# Fitting a minibinder to a bacterial SET domain protein

The surface covered by this binder combines exposed phenylalanines and isoleucines with a few charged side chains. It belongs to a bacterial SET domain-containing protein, and the binder is a helical miniprotein of 66 residues.

Target sequence: MLVVKTKIKEINGKGIGLIADQEIKKGQPTWVFNSVIDIKVNKKDIPKFAKEFFETYAVDIGKDYVYLNIDNARFKNHSNNPNTKSLGLYKDNIATRDIHVGEEITIDYNEIDVNGVDFNTEN

Starting binder: MGIEDMTPYQELLFLVVIALIRQAKALPKKSGAKASELADKAEEALVEELGEDAEEPKKYFAELRQ

Modelled complex:
């Protein structure tokens, strides 16, 4: 669950992105796990009509399961120079620097893989 | 019917409908059209799963779209 004010917007050449709608300080939590809206989904339960939606936004967490953020957290894009990091599977995401209103909120998808967690991806 | 009374699959469909409606509303009309179409399909699937219990969820989705 996002714990900071955000909005979504089309970003030229990147698709839909997650935008800060408040000032965020370095070290501030931006995302905290919530078991109601950050859901583990069995791949067998994914309806055919929603397959592309899950391929786009769900994180593959191995074997038979994916992970889906129901809120706008699923729109967080990859950057090689991100302004947030994950502290691990189901752990907080924190700001790695100050983030100003109107800045895109990003994460390094490769750092998330180090903990055996799949990513939200936009295709 | 509340979300606590749903099966895991019904809850999945319910949450997907909400996610797609919110996505469609947060975007320009052109960019939101695909999300709106998928929300309709997800709602149709949920209504099929719930049968006679679908009335309350459908009312909630209609309100959420406003």
């Amino acid at each position: 669950m996002l714990v900071v004010k955000t909005k979504i917007k089309e970003i030229n050449g990147k698709g839909i992105g997650l935008i800060a709608d408040q000032e965020i300080k370095k070290g501030q939590p931006t995302w905290v796990f919530n078991s109601v809206i950050d859901i583990k989904v069995n791949k067998k339960d994914i309806p055919k009509f929603a397959k592309e939606f899950f391929e786009t936004y769900a994180v593959d967490i191995g074997k038979d399961y994916v992970y889906l953020n129901i809120d706008n957290a699923r729109f967080k894009n990859h950057s090689n120079n991100p302004n947030t990091k994950s502290l691990g599977l189901y752990k907080d995401n924190i700001a790695t620097r100050d983030i100003h209103v109107g800045e895109e909120i990003t994460i390094d998808y490769n750092e998330i893989d180090v903990n055996g967690v799949d990513f939200n991806t936009e295709n | 019917m509340g979300i606590e009374d749903m099966t895991p699959y019904q809850e999945l469909l319910f949450l997907v409908v909400i996610a797609l409606i919110r996505q469609a509303k947060a975007l320009p009309k052109k960019s939101g059209a695909k999300a709106s179409e998928l929300a309709d399909k997800a709602e149709e699937a949920l209504v099929e799963e719930l049968g006679e219990d679908a009335e309350e969820p459908k009312k909630y989705f209609a309100e959420l779209r406003q």

All structures and mutation effects here come from computer prediction, not measurement. Each round mutates the parent sequence, meaning the best binder so far. Residues belong to the binder unless marked as the target's.

## Helix 1 and the adjoining loop

Problem 1. With alanine 19 to serine and leucine 27 to methionine, is binding tightened or loosened?

Solution. Greatly loosened, the prediction suggests, so the parent sequence stays. Ala19 hydrogen-bonds through its backbone to target Arg74, while Leu27 rests against target Ile8 and Ile16. The mutant cannot be placed reliably, and neither mutation can be singled out.

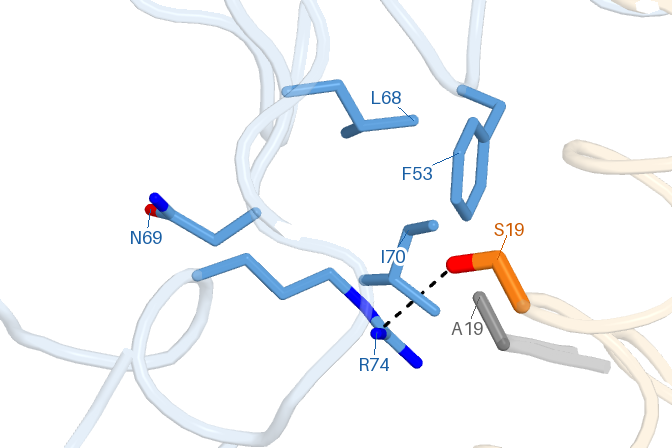
Alanine 19 to serine, with the old side chain gray, the new one orange, and target residues including Ile70 and Arg74 blue. The close-ups each come from a single predicted structure, whose polar contacts are dashed; the discussion ignores those that don't recur across predictions.

Problem 2. How do glutamate 11 to lysine and leucine 12 to valine rate as modifications?

Solution. Highly beneficial to predicted binding, and both are kept. Position 11 has no lasting target contact either way. Val12 retains leucine's contacts with target Val41 and Phe54 but drops target Asp45, and Ser31 stops leaning on target Glu10. The shorter side chain may fit better, though the contacts hardly explain so large a gain.

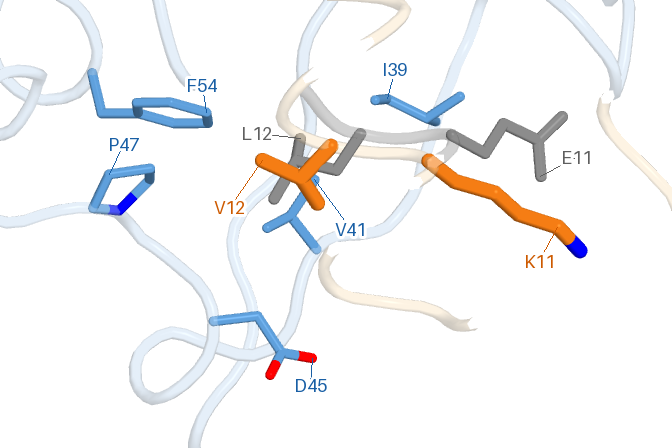
Leucine 12 to valine and glutamate 11 to lysine, with target Val41, Asp45 and Phe54.

## The target's arginine and aromatic patch

Problem 3. How do glutamine 23 to glutamate, glycine 32 to serine, alanine 42 to phenylalanine and proline 57 to tyrosine affect the bound state?

Solution. The modelled complex is stabilised, and all four carry forward. Glu23 turns a hydrogen bond with target Arg74 into a salt bridge. On helix 2, Phe42 reaches beyond target Phe49 to target Ala50 and Phe54, while Val16 shifts from target Phe54 to Phe53. Positions 32 and 57 make no steady contact, but might help the fold, since glycine and proline suit helices poorly.

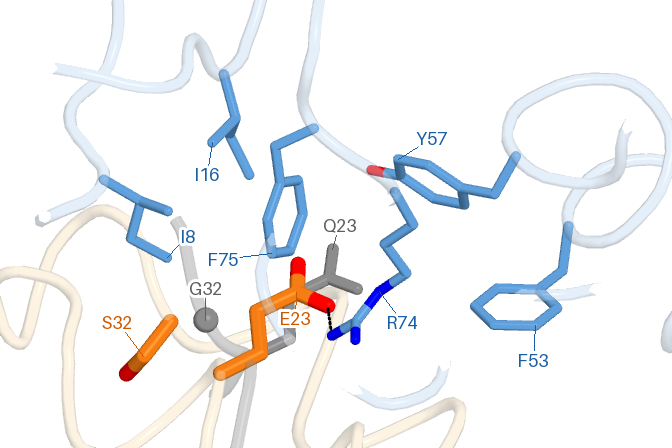
Glutamine 23 to glutamate and glycine 32 to serine, with target Arg74 and Phe75.

Problem 4. Do lysine 41 to phenylalanine and phenylalanine 42 to arginine tighten or loosen binding?

Solution. Predicted binding loosens sharply, and both are dropped. Both original residues touch target Phe49, but the mutant has no trustworthy placement. Arginine's charge probably suits this aromatic patch badly.

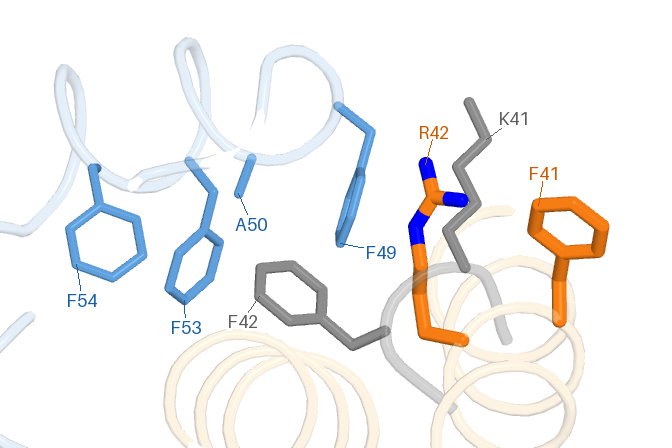
Phenylalanine 42 to arginine and lysine 41 to phenylalanine, with target Phe49 and Phe54.

Problem 5. Are glutamate 23 to aspartate and phenylalanine 42 to tryptophan beneficial or harmful?

Solution. Harmful, as computed, so neither is kept. Asp23 preserves the salt bridge, and Trp42 adds target Phe53. However, Leu38 loses that same ring and Ala19 loses its hydrogen bond, suggesting that the new side chains unsettle other contacts.

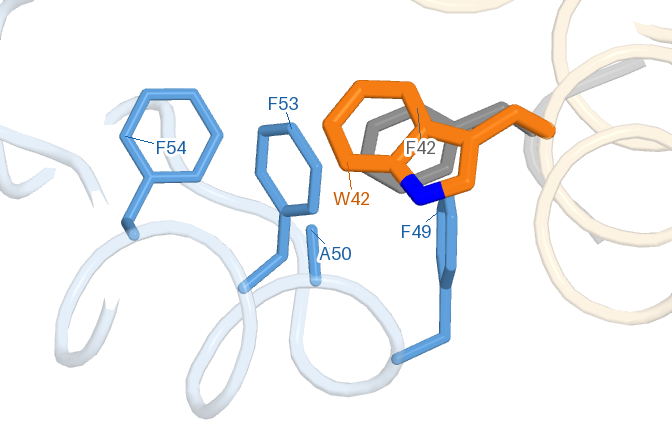
Phenylalanine 42 to tryptophan, with target Phe49, Phe53 and Phe54.

## Hydrophobic contacts across the helices and loop

Problem 6. What do leucine 15 to tyrosine and alanine 19 to valine do to the bound state?

Solution. It is predicted to be strongly destabilised, and the parent sequence stands. Leu15 lies against target Ile39 and Ile70, and Ala19 also touches the latter. The mutant's position is uncertain, but larger side chains could crowd this spot.

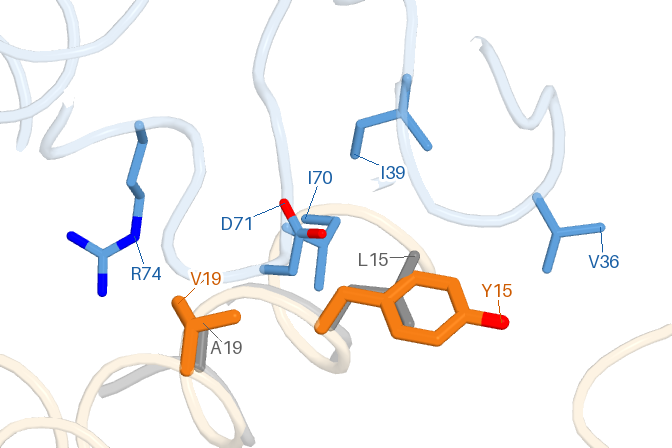
Alanine 19 to valine and leucine 15 to tyrosine, with target Ile39, Ile70 and Arg74.

Problem 7. With leucine 27 to histidine and phenylalanine 42 to histidine, is binding tighter or looser?

Solution. Far looser in the model, so both are discarded. No dependable complex emerges. Polar histidine is presumably a poor substitute against the target's isoleucines at position 27, its phenylalanines at position 42, or both.

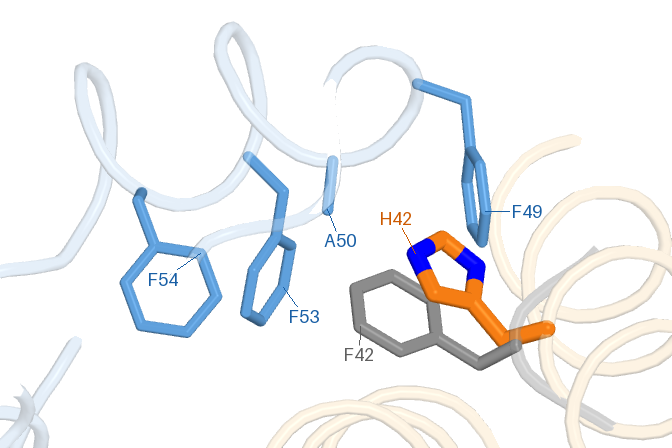
Phenylalanine 42 to histidine, with target Phe49, Ala50 and Phe54.

Problem 8. How would you rate tyrosine 9 to phenylalanine, valine 16 to alanine, leucine 38 to phenylalanine and lysine 41 to glutamine?

Solution. Very harmful, by prediction, and none survives. In the parent sequence, Tyr9 meets target Asp45 and Pro47, while Val16, Leu38 and Lys41 together cover target Phe49 and Phe53. Reshaping that cover may spoil the fit, but without a credible mutant complex the cause stays open.

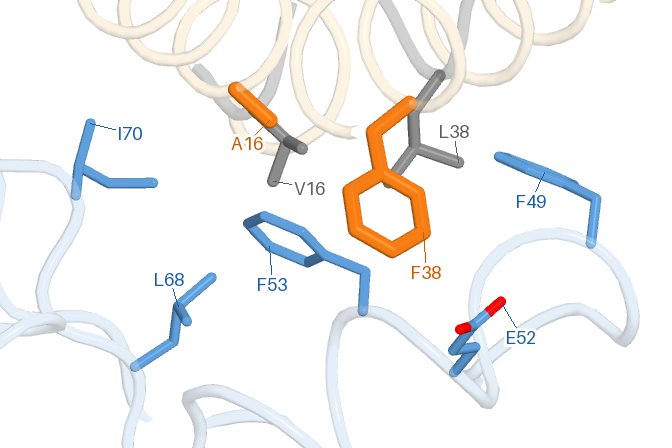
Leucine 38 to phenylalanine and valine 16 to alanine, with target Phe49 and Phe53.

Problem 9. How does the bound state respond to glutamate 23 to valine and leucine 27 to isoleucine?

Solution. Its computed stability falls steeply, and the pair is rejected. The new contacts are uncertain. Valine cannot form a salt bridge with target Arg74, and isoleucine's branching may fit target Ile8 and Ile16 less well.

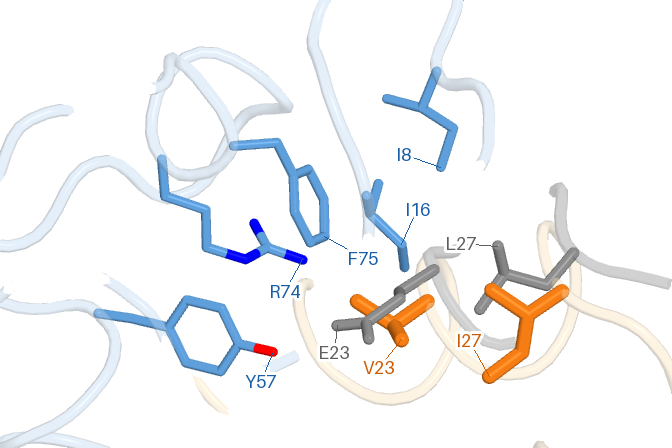
Glutamate 23 to valine and leucine 27 to isoleucine, with target Ile8, Ile16 and Arg74.

Problem 10. Do leucine 15 to serine and alanine 19 to threonine tighten or loosen binding?

Solution. Much looser binding is expected, so the parent sequence remains. Ser15 keeps target Ile70 but loses target Ile39. Thr19 still touches target Arg74 but hydrogen-bonds to the backbone of target Ile70 instead, and Glu23 gains target Ile16. These additions apparently cannot repay the losses.

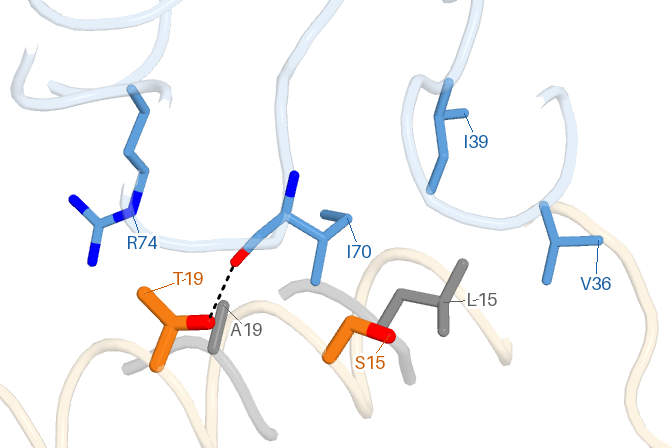
Alanine 19 to threonine and leucine 15 to serine, with target Ile39, Ile70 and Arg74.

Problem 11. Do leucine 15 to glutamine, leucine 20 to aspartate, glutamate 23 to glutamine and lysine 41 to arginine help or harm?

Solution. They severely harm predicted binding and are dropped. The binder finds no convincing position. An earlier parent sequence accommodates Gln23, so suspicion falls more on the polar replacements for Leu15 and Leu20, which cover target Ile39, Ile70 and Phe53.

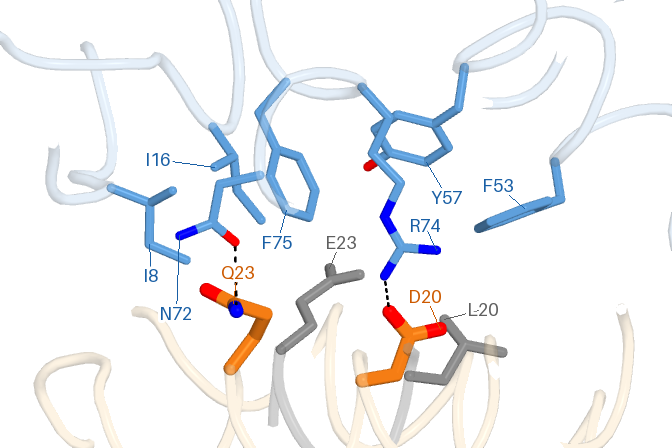
Glutamate 23 to glutamine and leucine 20 to aspartate, with target Phe53 and Arg74.

Problem 12. What is the impact of valine 12 to proline and phenylalanine 42 to tryptophan on the bound state?

Solution. The modelled complex is greatly destabilised, and neither is retained. Pro12 keeps valine's current partners, target Ile39 and Val41, but may strain helix 1. Trp42 again gains target Phe53 as Leu38 loses it, hinting at competition for space.

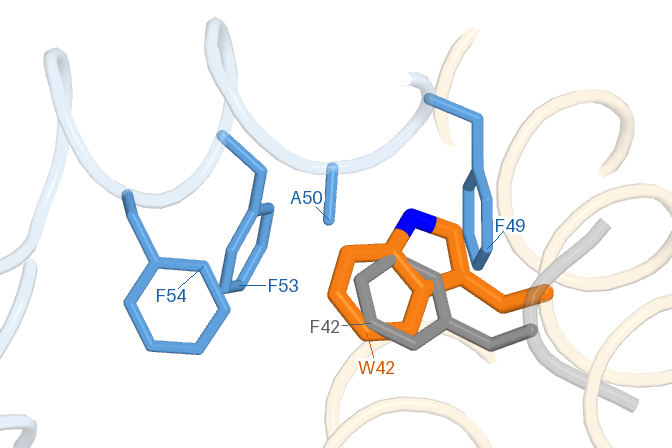
Phenylalanine 42 to tryptophan, with target Phe49, Ala50, Phe53 and Phe54.

Problem 13. With leucine 15 to tyrosine and alanine 19 to glutamine, does binding tighten or loosen?

Solution. It is predicted to loosen drastically, leaving the parent sequence unchanged. As in round 6, both side chains beside target Ile70 grow and no reliable arrangement appears, consistent with limited room there.

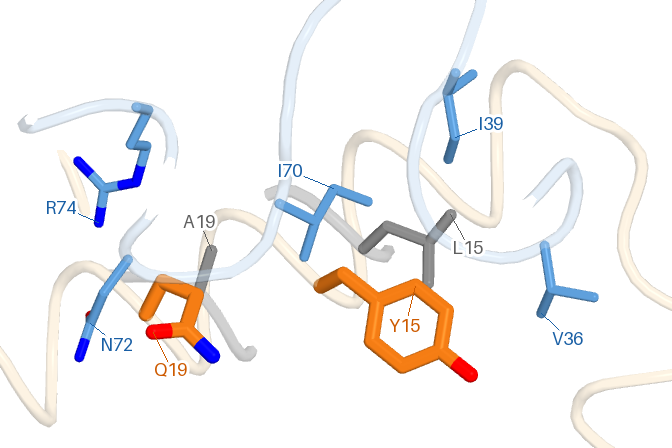
Alanine 19 to glutamine and leucine 15 to tyrosine, with target Ile39, Ile70 and Arg74.

## The aromatic patch and its rim

Problem 14. How do valine 16 to isoleucine and lysine 34 to phenylalanine rate?

Solution. Very harmful in the model, so both are set aside. Ile16 extends from target Phe53 to target Phe54 and Leu68, but Leu15 loses target Ile39 and Ala19 its hydrogen bond, perhaps because the added bulk shifts helix 1. Phe34 also gives up lysine's glancing contact with target Glu52.

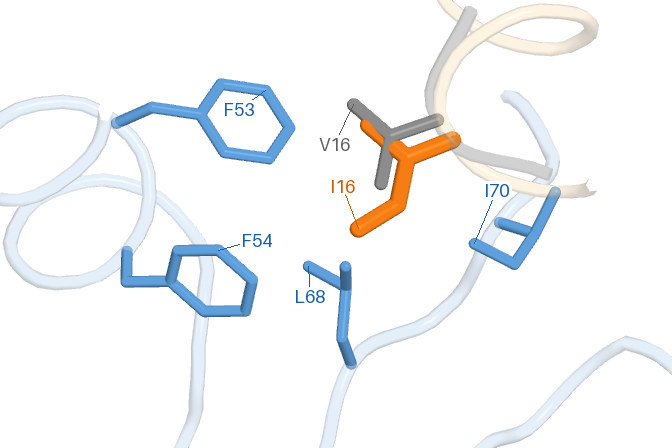
Valine 16 to isoleucine, with target Phe53, Phe54 and Leu68.

Problem 15. How do glycine 2 to lysine and phenylalanine 42 to leucine affect the bound state?

Solution. It is predicted to be stabilised, and both join the parent sequence. Position 2 has no steady target partner before or after. Leu42 touches only target Phe49, which Ala45 releases, while Leu38 gains target Ala50. A smaller hydrophobic residue may let its neighbour settle, although Lys2 could also contribute.

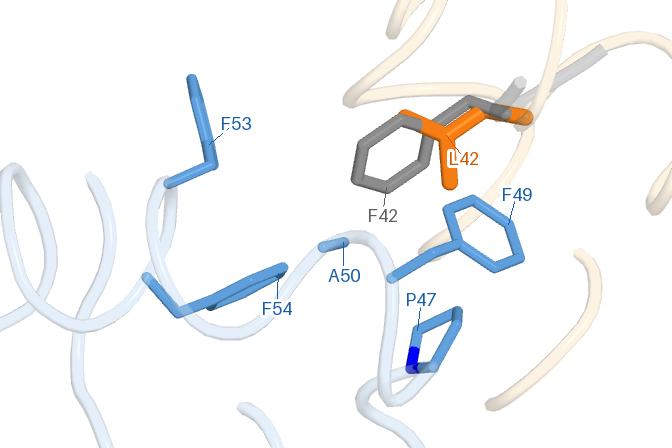
Phenylalanine 42 to leucine, with target Phe49, Ala50 and Phe54.

Problem 16. With tyrosine 9 to arginine and phenylalanine 14 to tyrosine, is binding tightened or loosened?

Solution. Tightened, by prediction, and both are kept. Arg9 gives up target Pro47 but stays against target Asp45 and adds a hydrogen bond to its backbone. Positive charge plausibly suits this acidic spot. Position 14 makes no persistent contact either way, and its share is unknown.

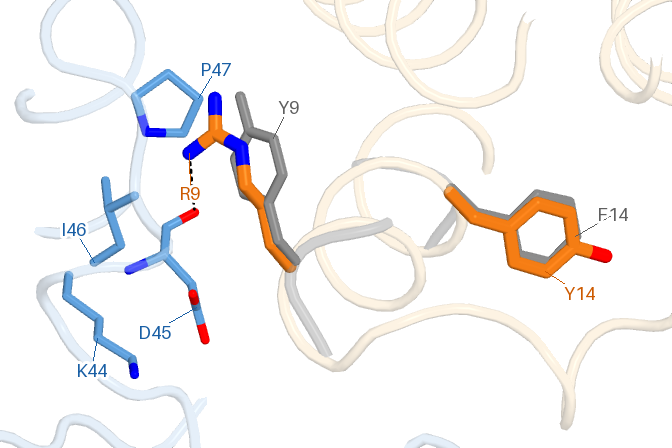
Tyrosine 9 to arginine and phenylalanine 14 to tyrosine, with target Asp45 and Pro47.

## The whole interface

The best design combines rounds 2, 3, 15 and 16 and is predicted to bind far better than the start.

Final binder: MKIEDMTPRQKVLYLVVIALIREAKALPKKSSAKASELADKLEEALVEELGEDAEEYKKYFAELRQ

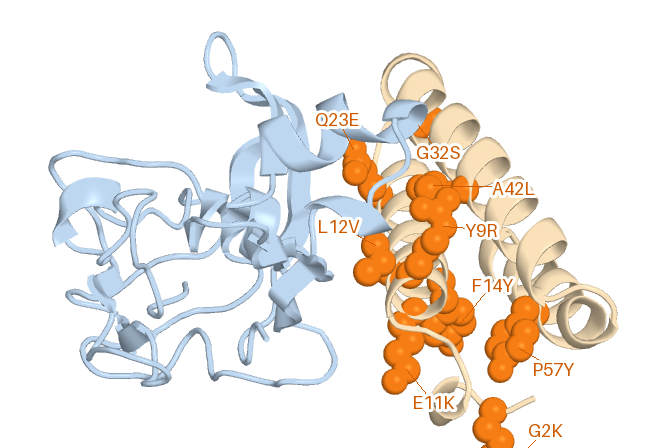
The final complex, with the target pale blue, the binder pale orange, and side chains that differ from the start as orange spheres.

Because mutations always come in groups, individual preferences are inferences. Along helix 1, the predictions favor compact hydrophobic residues: Val12 against target Val41 and Phe54, Leu15 and a small Ala19 beside target Ile70, and Val16 and Leu20 on target Phe53. They also favor Leu27 against target Ile8 and Ile16, and leucines at 38 and 42 over target Phe49.

The favored polar contacts pair Glu23 with target Arg74, Arg9 with the backbone of target Asp45, Lys34 with target Glu52, and Ser31 with target Glu10. The predictions argue against enlarging position 19, polar residues at 15 or 20, proline at 12, and tryptophan, histidine or arginine at 42.